Side-chain changes in a minibinder against a PTS EIIB domain

The surface covered by this binder runs from a loop of methionine, serine and glycine, across a helical stretch bearing proline, glutamine and phenylalanine, to a neighboring patch around a proline and an alanine. It belongs to a PTS EIIB type-3 domain-containing protein from Lachnospiraceae, and the binder is a helical miniprotein of 94 residues.

Target sequence: MKRIVLICMSGLSTNLLVNKMKRTAKERGIEAEICAMSELAFTRYEKPTDVLLLGPQVSFRLEEMKQKLCPAGVRVALIEPENFARMDAEAVLQQAMEA

Starting binder sequence: SSGEDEREKEKMFALIRELFKLQREALAILFGEDDEEKFEEQFRMMQRKGKSAEAARKYQRIQAAYAKVVIERLPPEKRRELMRRLEELERRAQ

Structure prediction before any mutation:
């Protein structure tokens, strides 16, 4: 089970991407929990996280979050802007599953 | 000097604010989402974290790149209109 959290600014477009990612994971037999939340909500989120993906509008947080979370085993990455804009759930899920 | 750094930082954040407006317009067309207060809150957070001209310019580049790829998805008339506005903002960033 891989736990993937997206931190993005937009609500509707992010929900669409997450739903497409969940569908893609199910179709591919990938065991993943996928959710989106604000950065503030994430600071209060107590569940373990394996991968944290940042939307383009939150990219300014990338280095600080890497520094804080990588020691705890969390992989932090920026969602490629083109993949986010296109709602390319396959590509974004691939980013999340990469080592 | 620190005065030049502060002026460049302020210039970059003024441009980022305009880039957020473009992103908001494009996303409203594509997805029907338009939340001015959320964009303003995000801008203030970014501004608070951007303490140097180097940081602000890095943020500006990423926001311009995202604006571009979102605008490229628009119907031709809207794409042309918003791309022209993006190009003007990028000229000002140089």
């Amino acid at each position: 089970m891989k736990r993937i959290v997206l931190i993005c600014m937009s609500g509707l477009s992010t929900n669409l991407l997450v739903n497409k990612m969940k569908r893609t994971a199910k179709e591919r037999g990938i065991e993943a929990e996928i959710c989106a939340m604000s950065e503030l909500a994430f600071t209060r989120y107590e569940k373990p996280t394996d991968v944290l993906l940042l939307g383009p509008q939150v990219s300014f947080r990338l280095e600080e979050m890497k520094q804080k979370l990588c020691p705890a085993g969390v992989r932090v990455a920026l969602i490629e802007p083109e993949n986010f804009a296109r709602m390319d759930a396959e590509a974004v899920l691939q980013q999340a599953m990469e080592a | 000097s620190s005065g030049e750094d502060e002026r460049e930082k302020e210039k970059m954040f003024a441009l980022i604010r305009e880039l957020f407006k473009l992103q908001r317009e494009a996303l409203a067309i594509l997805f029907g989402e338009d939340d001015e207060e959320k964009f303003e809150e995000q801008f203030r957070m970014m501004q608070r974290k951007g303490k140097s001209a180097e940081a602000a310019r890095k943020y500006q580049r990423i926001q311009a790149a995202y604006a571009k790829v979102v605008i490229e998805r628009l119907p031709p008339e809207k794409r042309r209109e918003l791309m022209r506005r993006l190009e003007e903002l990028e000229r000002r960033a140089q």

All structures and outcomes described here were predicted by computation at the binding interface, and none was measured. Each mutant was compared with its parent, the best design up to that point.

The Y59L mutant looked like a large step backward in predicted binding. Y59, on the binder's third helix, lay against target F60. Leucine kept that contact, and binder F20 gained one with target Q57, so the contacts alone did not explain the loss. The broad tyrosine ring may have filled this site better than a shorter, branched side chain.

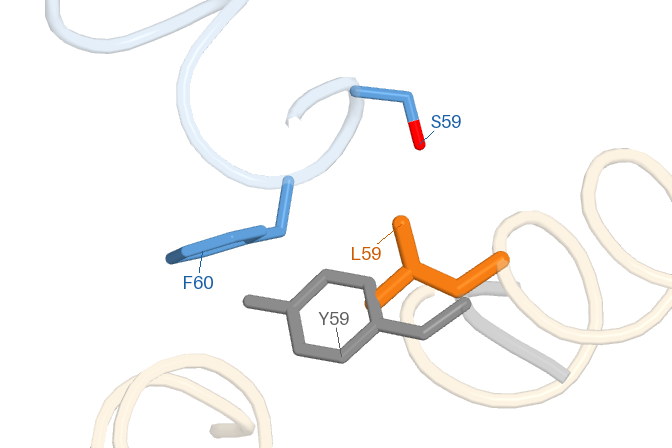
Y59L beside target S59 and F60, with the old side chain in gray, the new one in orange and target residues in blue. Throughout, dashed lines are the polar contacts of just the one model drawn; the discussion ignores those that don't recur across predictions.

Together, E33V and K38S appeared highly detrimental to modelled binding. In the parent, binder loop residue E33 hydrogen-bonded to target S10 and S13 and to the backbone of L12 and S13, while K38 on the binder's second helix bonded to the backbone of target M9. The mutant could not be placed reliably on the target. Valine's side chain cannot form hydrogen bonds and serine has little reach, so either change could have contributed.

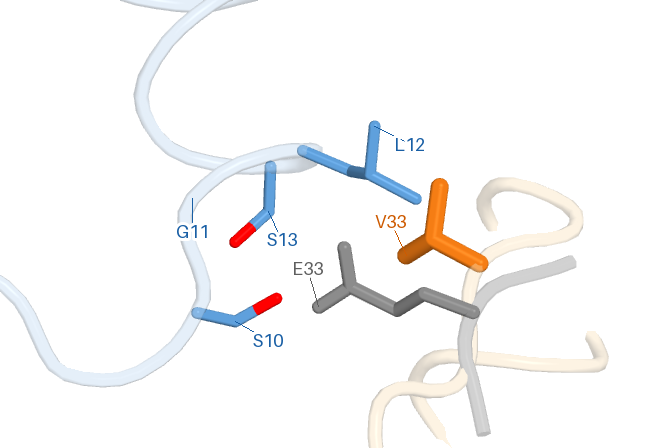
E33V with target S10, G11, L12 and S13.

Introduced into the binder's third helix, K58H improved the predicted affinity, and this mutant became the parent. The lysine had only grazed target E63, and histidine made no consistent contact. Elsewhere, binder F20, I62 and A65 settled against target Q57, P56 and P81, respectively, while binder Q23 lost its packing against Q57. The benefit was probably indirect, perhaps a small shift in how the helices sat.

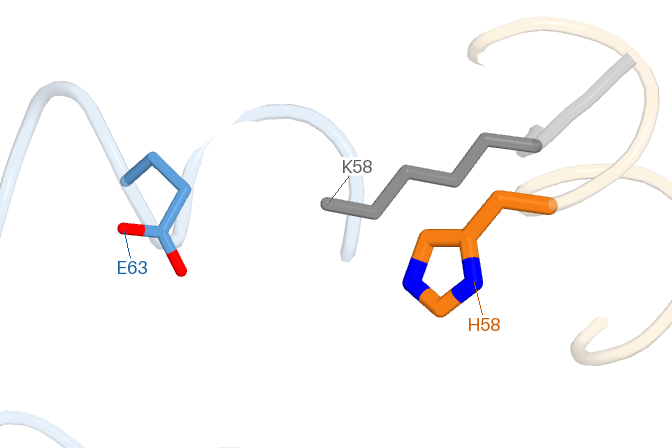
K58H with target E63.

The I62W mutant looked like a major setback in the predictions. On the binder's third helix, isoleucine had rested against target P56 and S59. Tryptophan kept S59 and reached target L78 and P81, but left P56. Binder F20, A65 and Y66 also lost their respective contacts with target Q57, P81 and A85, suggesting that the bulky ring made room for itself at the expense of the surrounding fit.

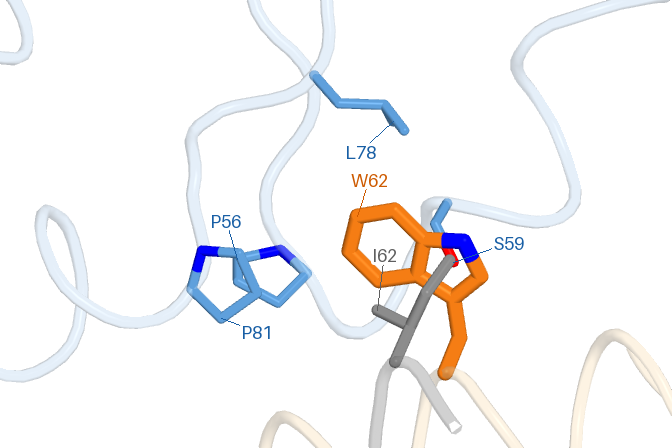
I62W with target P56, S59, L78 and P81.

V70L appeared beneficial to computed binding and was carried forward. Both valine and leucine at this third-helix position touched target A85, and no new partner emerged. Leucine reaches farther from the backbone, so it may have covered the small alanine more snugly. It also generally suits a helix better than valine does.

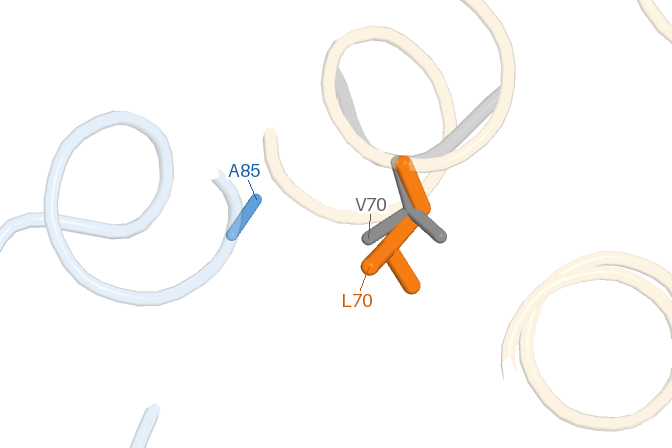
V70L with target A85.

Introduced together, G50I and R73Q gave a better predicted affinity, and both joined the parent. Binder loop residue G50 had made no lasting contact, whereas isoleucine reached the ring of target F60. On the third helix, Q73 preserved the arginine's hydrogen bond to the backbone of target A85 and its contact with target R86. Binder Y59 gained packing and a backbone hydrogen bond with target Q57, while binder K38 stopped leaning on target M9. Better burial of F60 and less positive charge beside R86 were both plausible reasons, but neither mutation was tested alone.

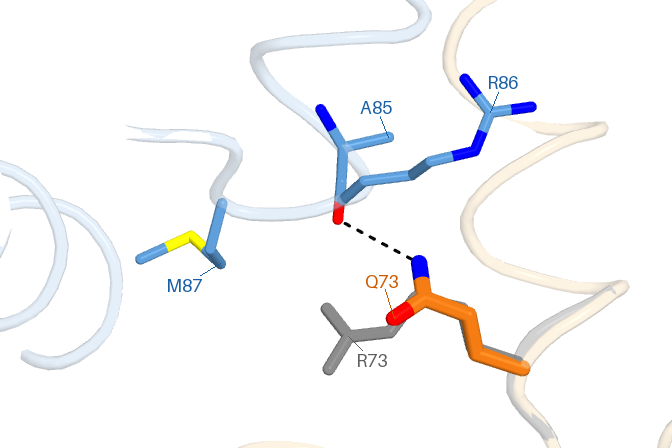
R73Q with target A85, R86 and M87.

Honestly, the Q63I mutant looked like a wash for predicted binding, and the parent stayed. Glutamine on the binder's third helix had hydrogen-bonded to the backbone of target P56, while isoleucine lay against target Q57 instead. Binder Q42 gained contact with target F60, and binder F20 lost Q57. New packing may have offset the missing bond.

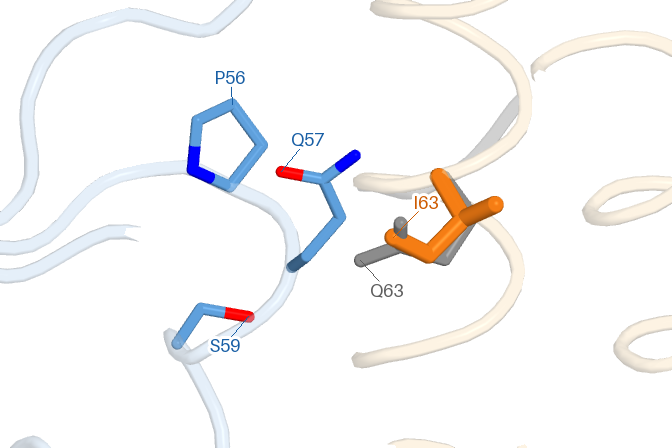
Q63I with target P56, Q57 and S59.

V69G appeared inconsequential for modelled binding and was not kept. The valine, on the binder's third helix, had touched target E82, A85 and R86, whereas glycine scarcely reached A85. Those contacts evidently contributed little, a reminder that a residue can sit in an interface without carrying it.

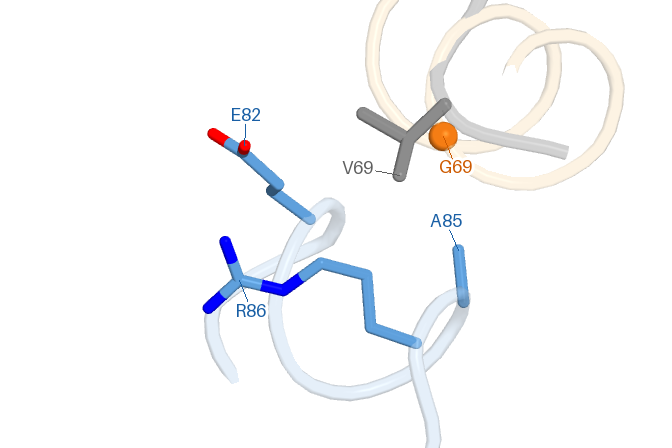
V69G with target E82, A85 and R86.

With I62F and Q63D in the third helix, the binder's predicted affinity was compromised. Phenylalanine retained target P56 and S59 and added L78 and P81. Aspartate lost the hydrogen bond to the backbone of target P56, as expected of a charged carboxylate with no hydrogen to donate. Binder F20 and Q42 also lost packing against target Q57. Since Q63I had given up the same bond harmlessly, crowding by the ring or a poorly accommodated charge seemed the likelier cause.

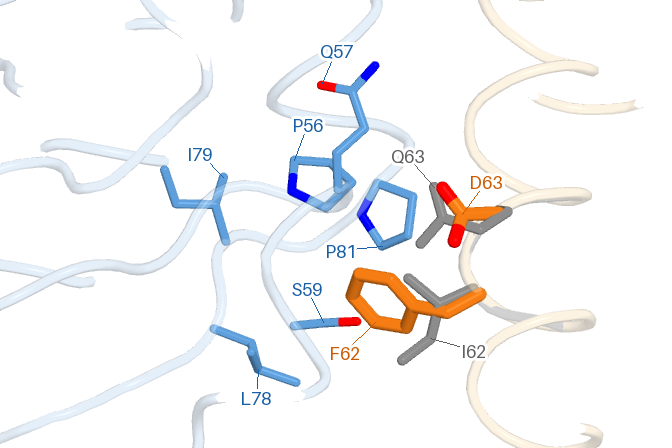
I62F and Q63D with target P56, Q57, S59, L78, I79 and P81.

The Q42A mutant looked level with the parent in the predictions and was set aside. Glutamine on the binder's second helix had contacted target M9 and Q57 and hydrogen-bonded to the Q57 backbone. Alanine only brushed target M9 and F60. A new hydrogen bond from binder K38 to target S10 may have helped compensate.

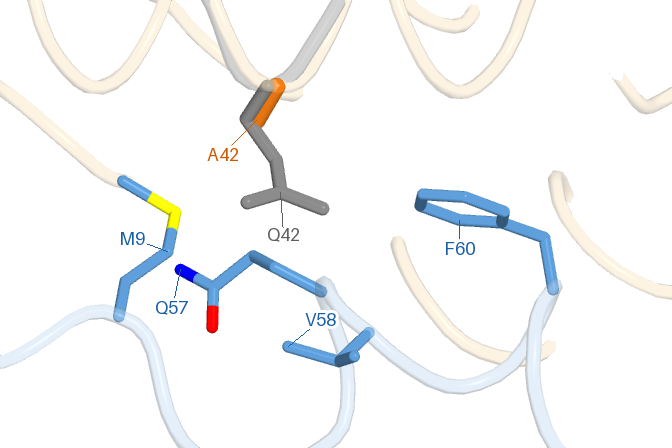
Q42A with target M9, Q57, V58 and F60.

The pair G32I and Y59V appeared severely detrimental to predicted binding. Binder loop residue G32 had been in faint contact with target L12, while binder Y59 had lain against target Q57 and F60 and bonded to the Q57 backbone. No dependable arrangement of the mutant complex emerged. The result fitted the earlier sensitivity to losing tyrosine, although replacing a flexible glycine might also have strained the loop.

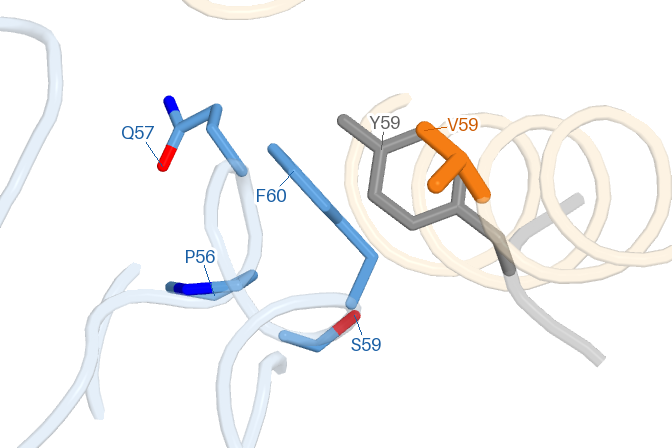
Y59V with target P56, Q57, S59 and F60.

Introduced into the binder, K49H and I62L left the computed affinity about the same, and neither was retained. On the second helix, K49 had touched target F60 and formed a salt bridge with target E64, but sat near the positive target R61. Histidine kept F60 and exchanged the salt bridge for packing and a hydrogen bond with R61. Binder L62 touched target L78 in place of P56 and S59. These trades may have roughly balanced.

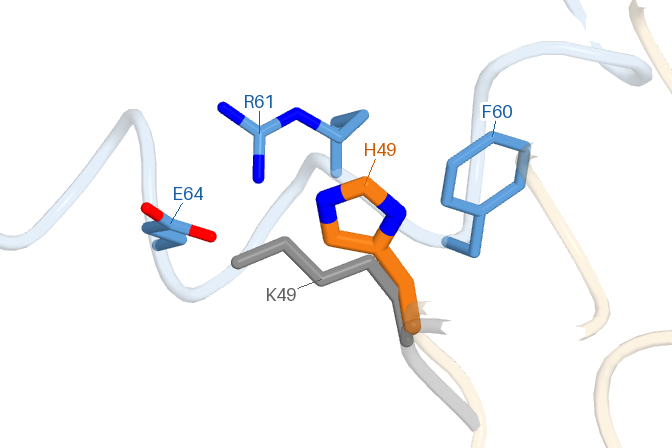
K49H with target F60, R61 and E64.

The mutant combining I62V and L70F looked like a large step backward for modelled binding. On the binder's third helix, valine kept target P56 but lost S59, and phenylalanine still met target A85. Binder F20 lost target Q57, although other contacts formed, including binder Y66 with target P81. Too little bulk at position 62 or too much at position 70 could have spoiled the fit, and the pair did not distinguish between them.

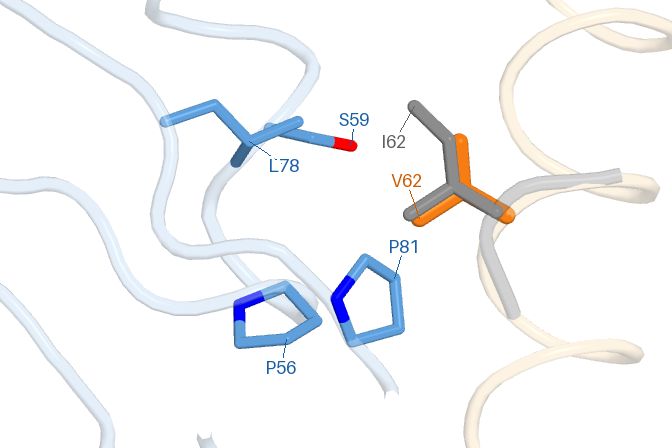
I62V with target P56, S59, L78 and P81.

E33Q appeared neutral for predicted binding, so the parent was unchanged. Glutamine in this binder loop reproduced the glutamate's contacts, touching target G11 and hydrogen-bonding to target S13 and the backbone of L12 and S13. This suggested that the site did not require a negative charge as long as the hydrogen bonds survived.

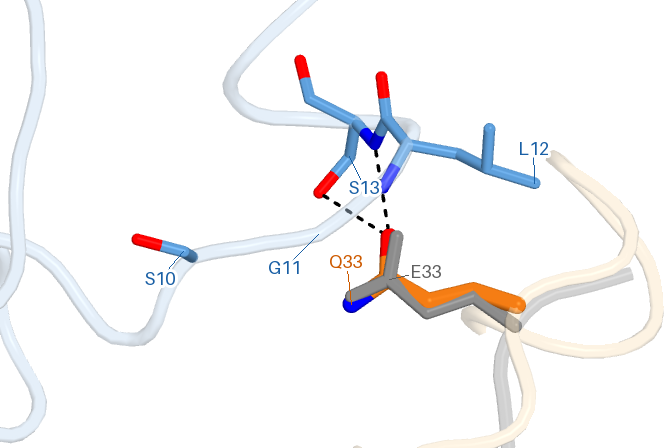
E33Q with target S10, G11, L12 and S13.

With L27T and F39T, the expected affinity was conserved, and the pair was not carried forward. L27 on the binder's first helix had hardly reached target S13, and threonine made no stable contact. On the second helix, F39 had rested on target M9, which threonine only skimmed. Among several shifts elsewhere, binder K38 came to lie against M9, possibly standing in for the ring.

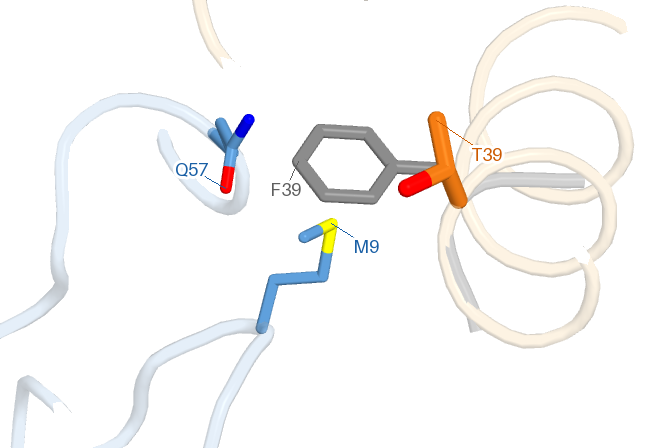
F39T with target M9 and Q57.

The Q23H mutant looked like a wash in the predictions and did not replace the parent. On the binder's first helix, histidine kept the glutamine's hydrogen bond to target Q57 and added packing against it. Binder Q63 also met Q57, and binder K38 gained a bond to target S10. Either polar side chain seemed adequate, and the added contacts brought no clear benefit.

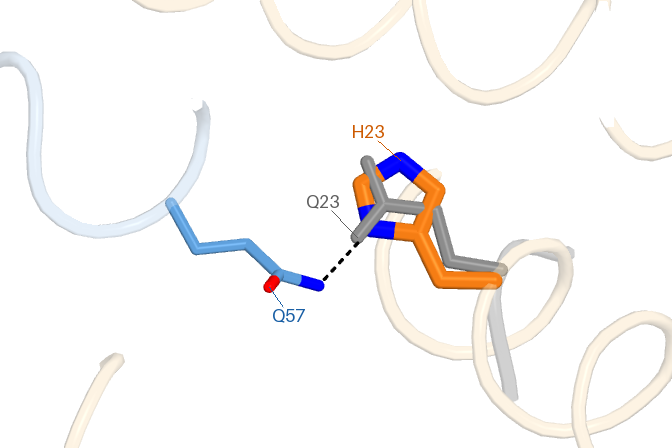
Q23H with target Q57.

The best design overall carried G50I, K58H, V70L and R73Q. It was predicted to bind far better than the starting binder, and its interface was modelled with confidence.

Final binder sequence: SSGEDEREKEKMFALIRELFKLQREALAILFGEDDEEKFEEQFRMMQRKIKSAEAARHYQRIQAAYAKVLIEQLPPEKRRELMRRLEELERRAQ

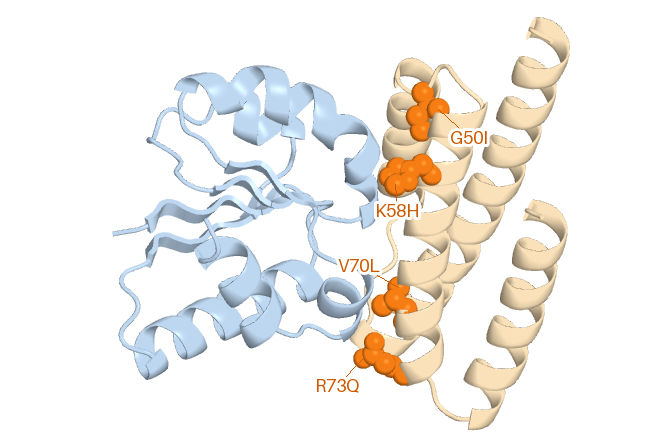
The final complex, with the target in pale blue, the binder in pale orange and side chains that differ from the start as orange spheres.

Against this target, the predictions favored tyrosine at binder position 59, meeting target Q57 and F60, with binder M45, M46 and I50 adding nonpolar cover around F60. They favored a medium aliphatic residue at binder position 62, with isoleucine resting on target P56 and S59, and leucine at position 70 over target A85. Histidine was preferred to lysine at binder position 58, apparently indirectly. At binder position 33, either glutamate or glutamine supplied hydrogen bonds to target L12 and S13. The binder's aromatic F31 and Y66 also lined the interface but were never varied.

The predictions tolerated the substitutions tried at binder positions 23, 27, 39, 42, 49 and 69, as well as isoleucine at 63. They argued against replacing Y59 with a smaller aliphatic residue or placing tryptophan at 62. Less certainly, because these mutations came in pairs, they also disfavored stripping the hydrogen bonds from positions 33 and 38, combining phenylalanine at 62 with aspartate at 63, and shrinking position 62 while enlarging position 70.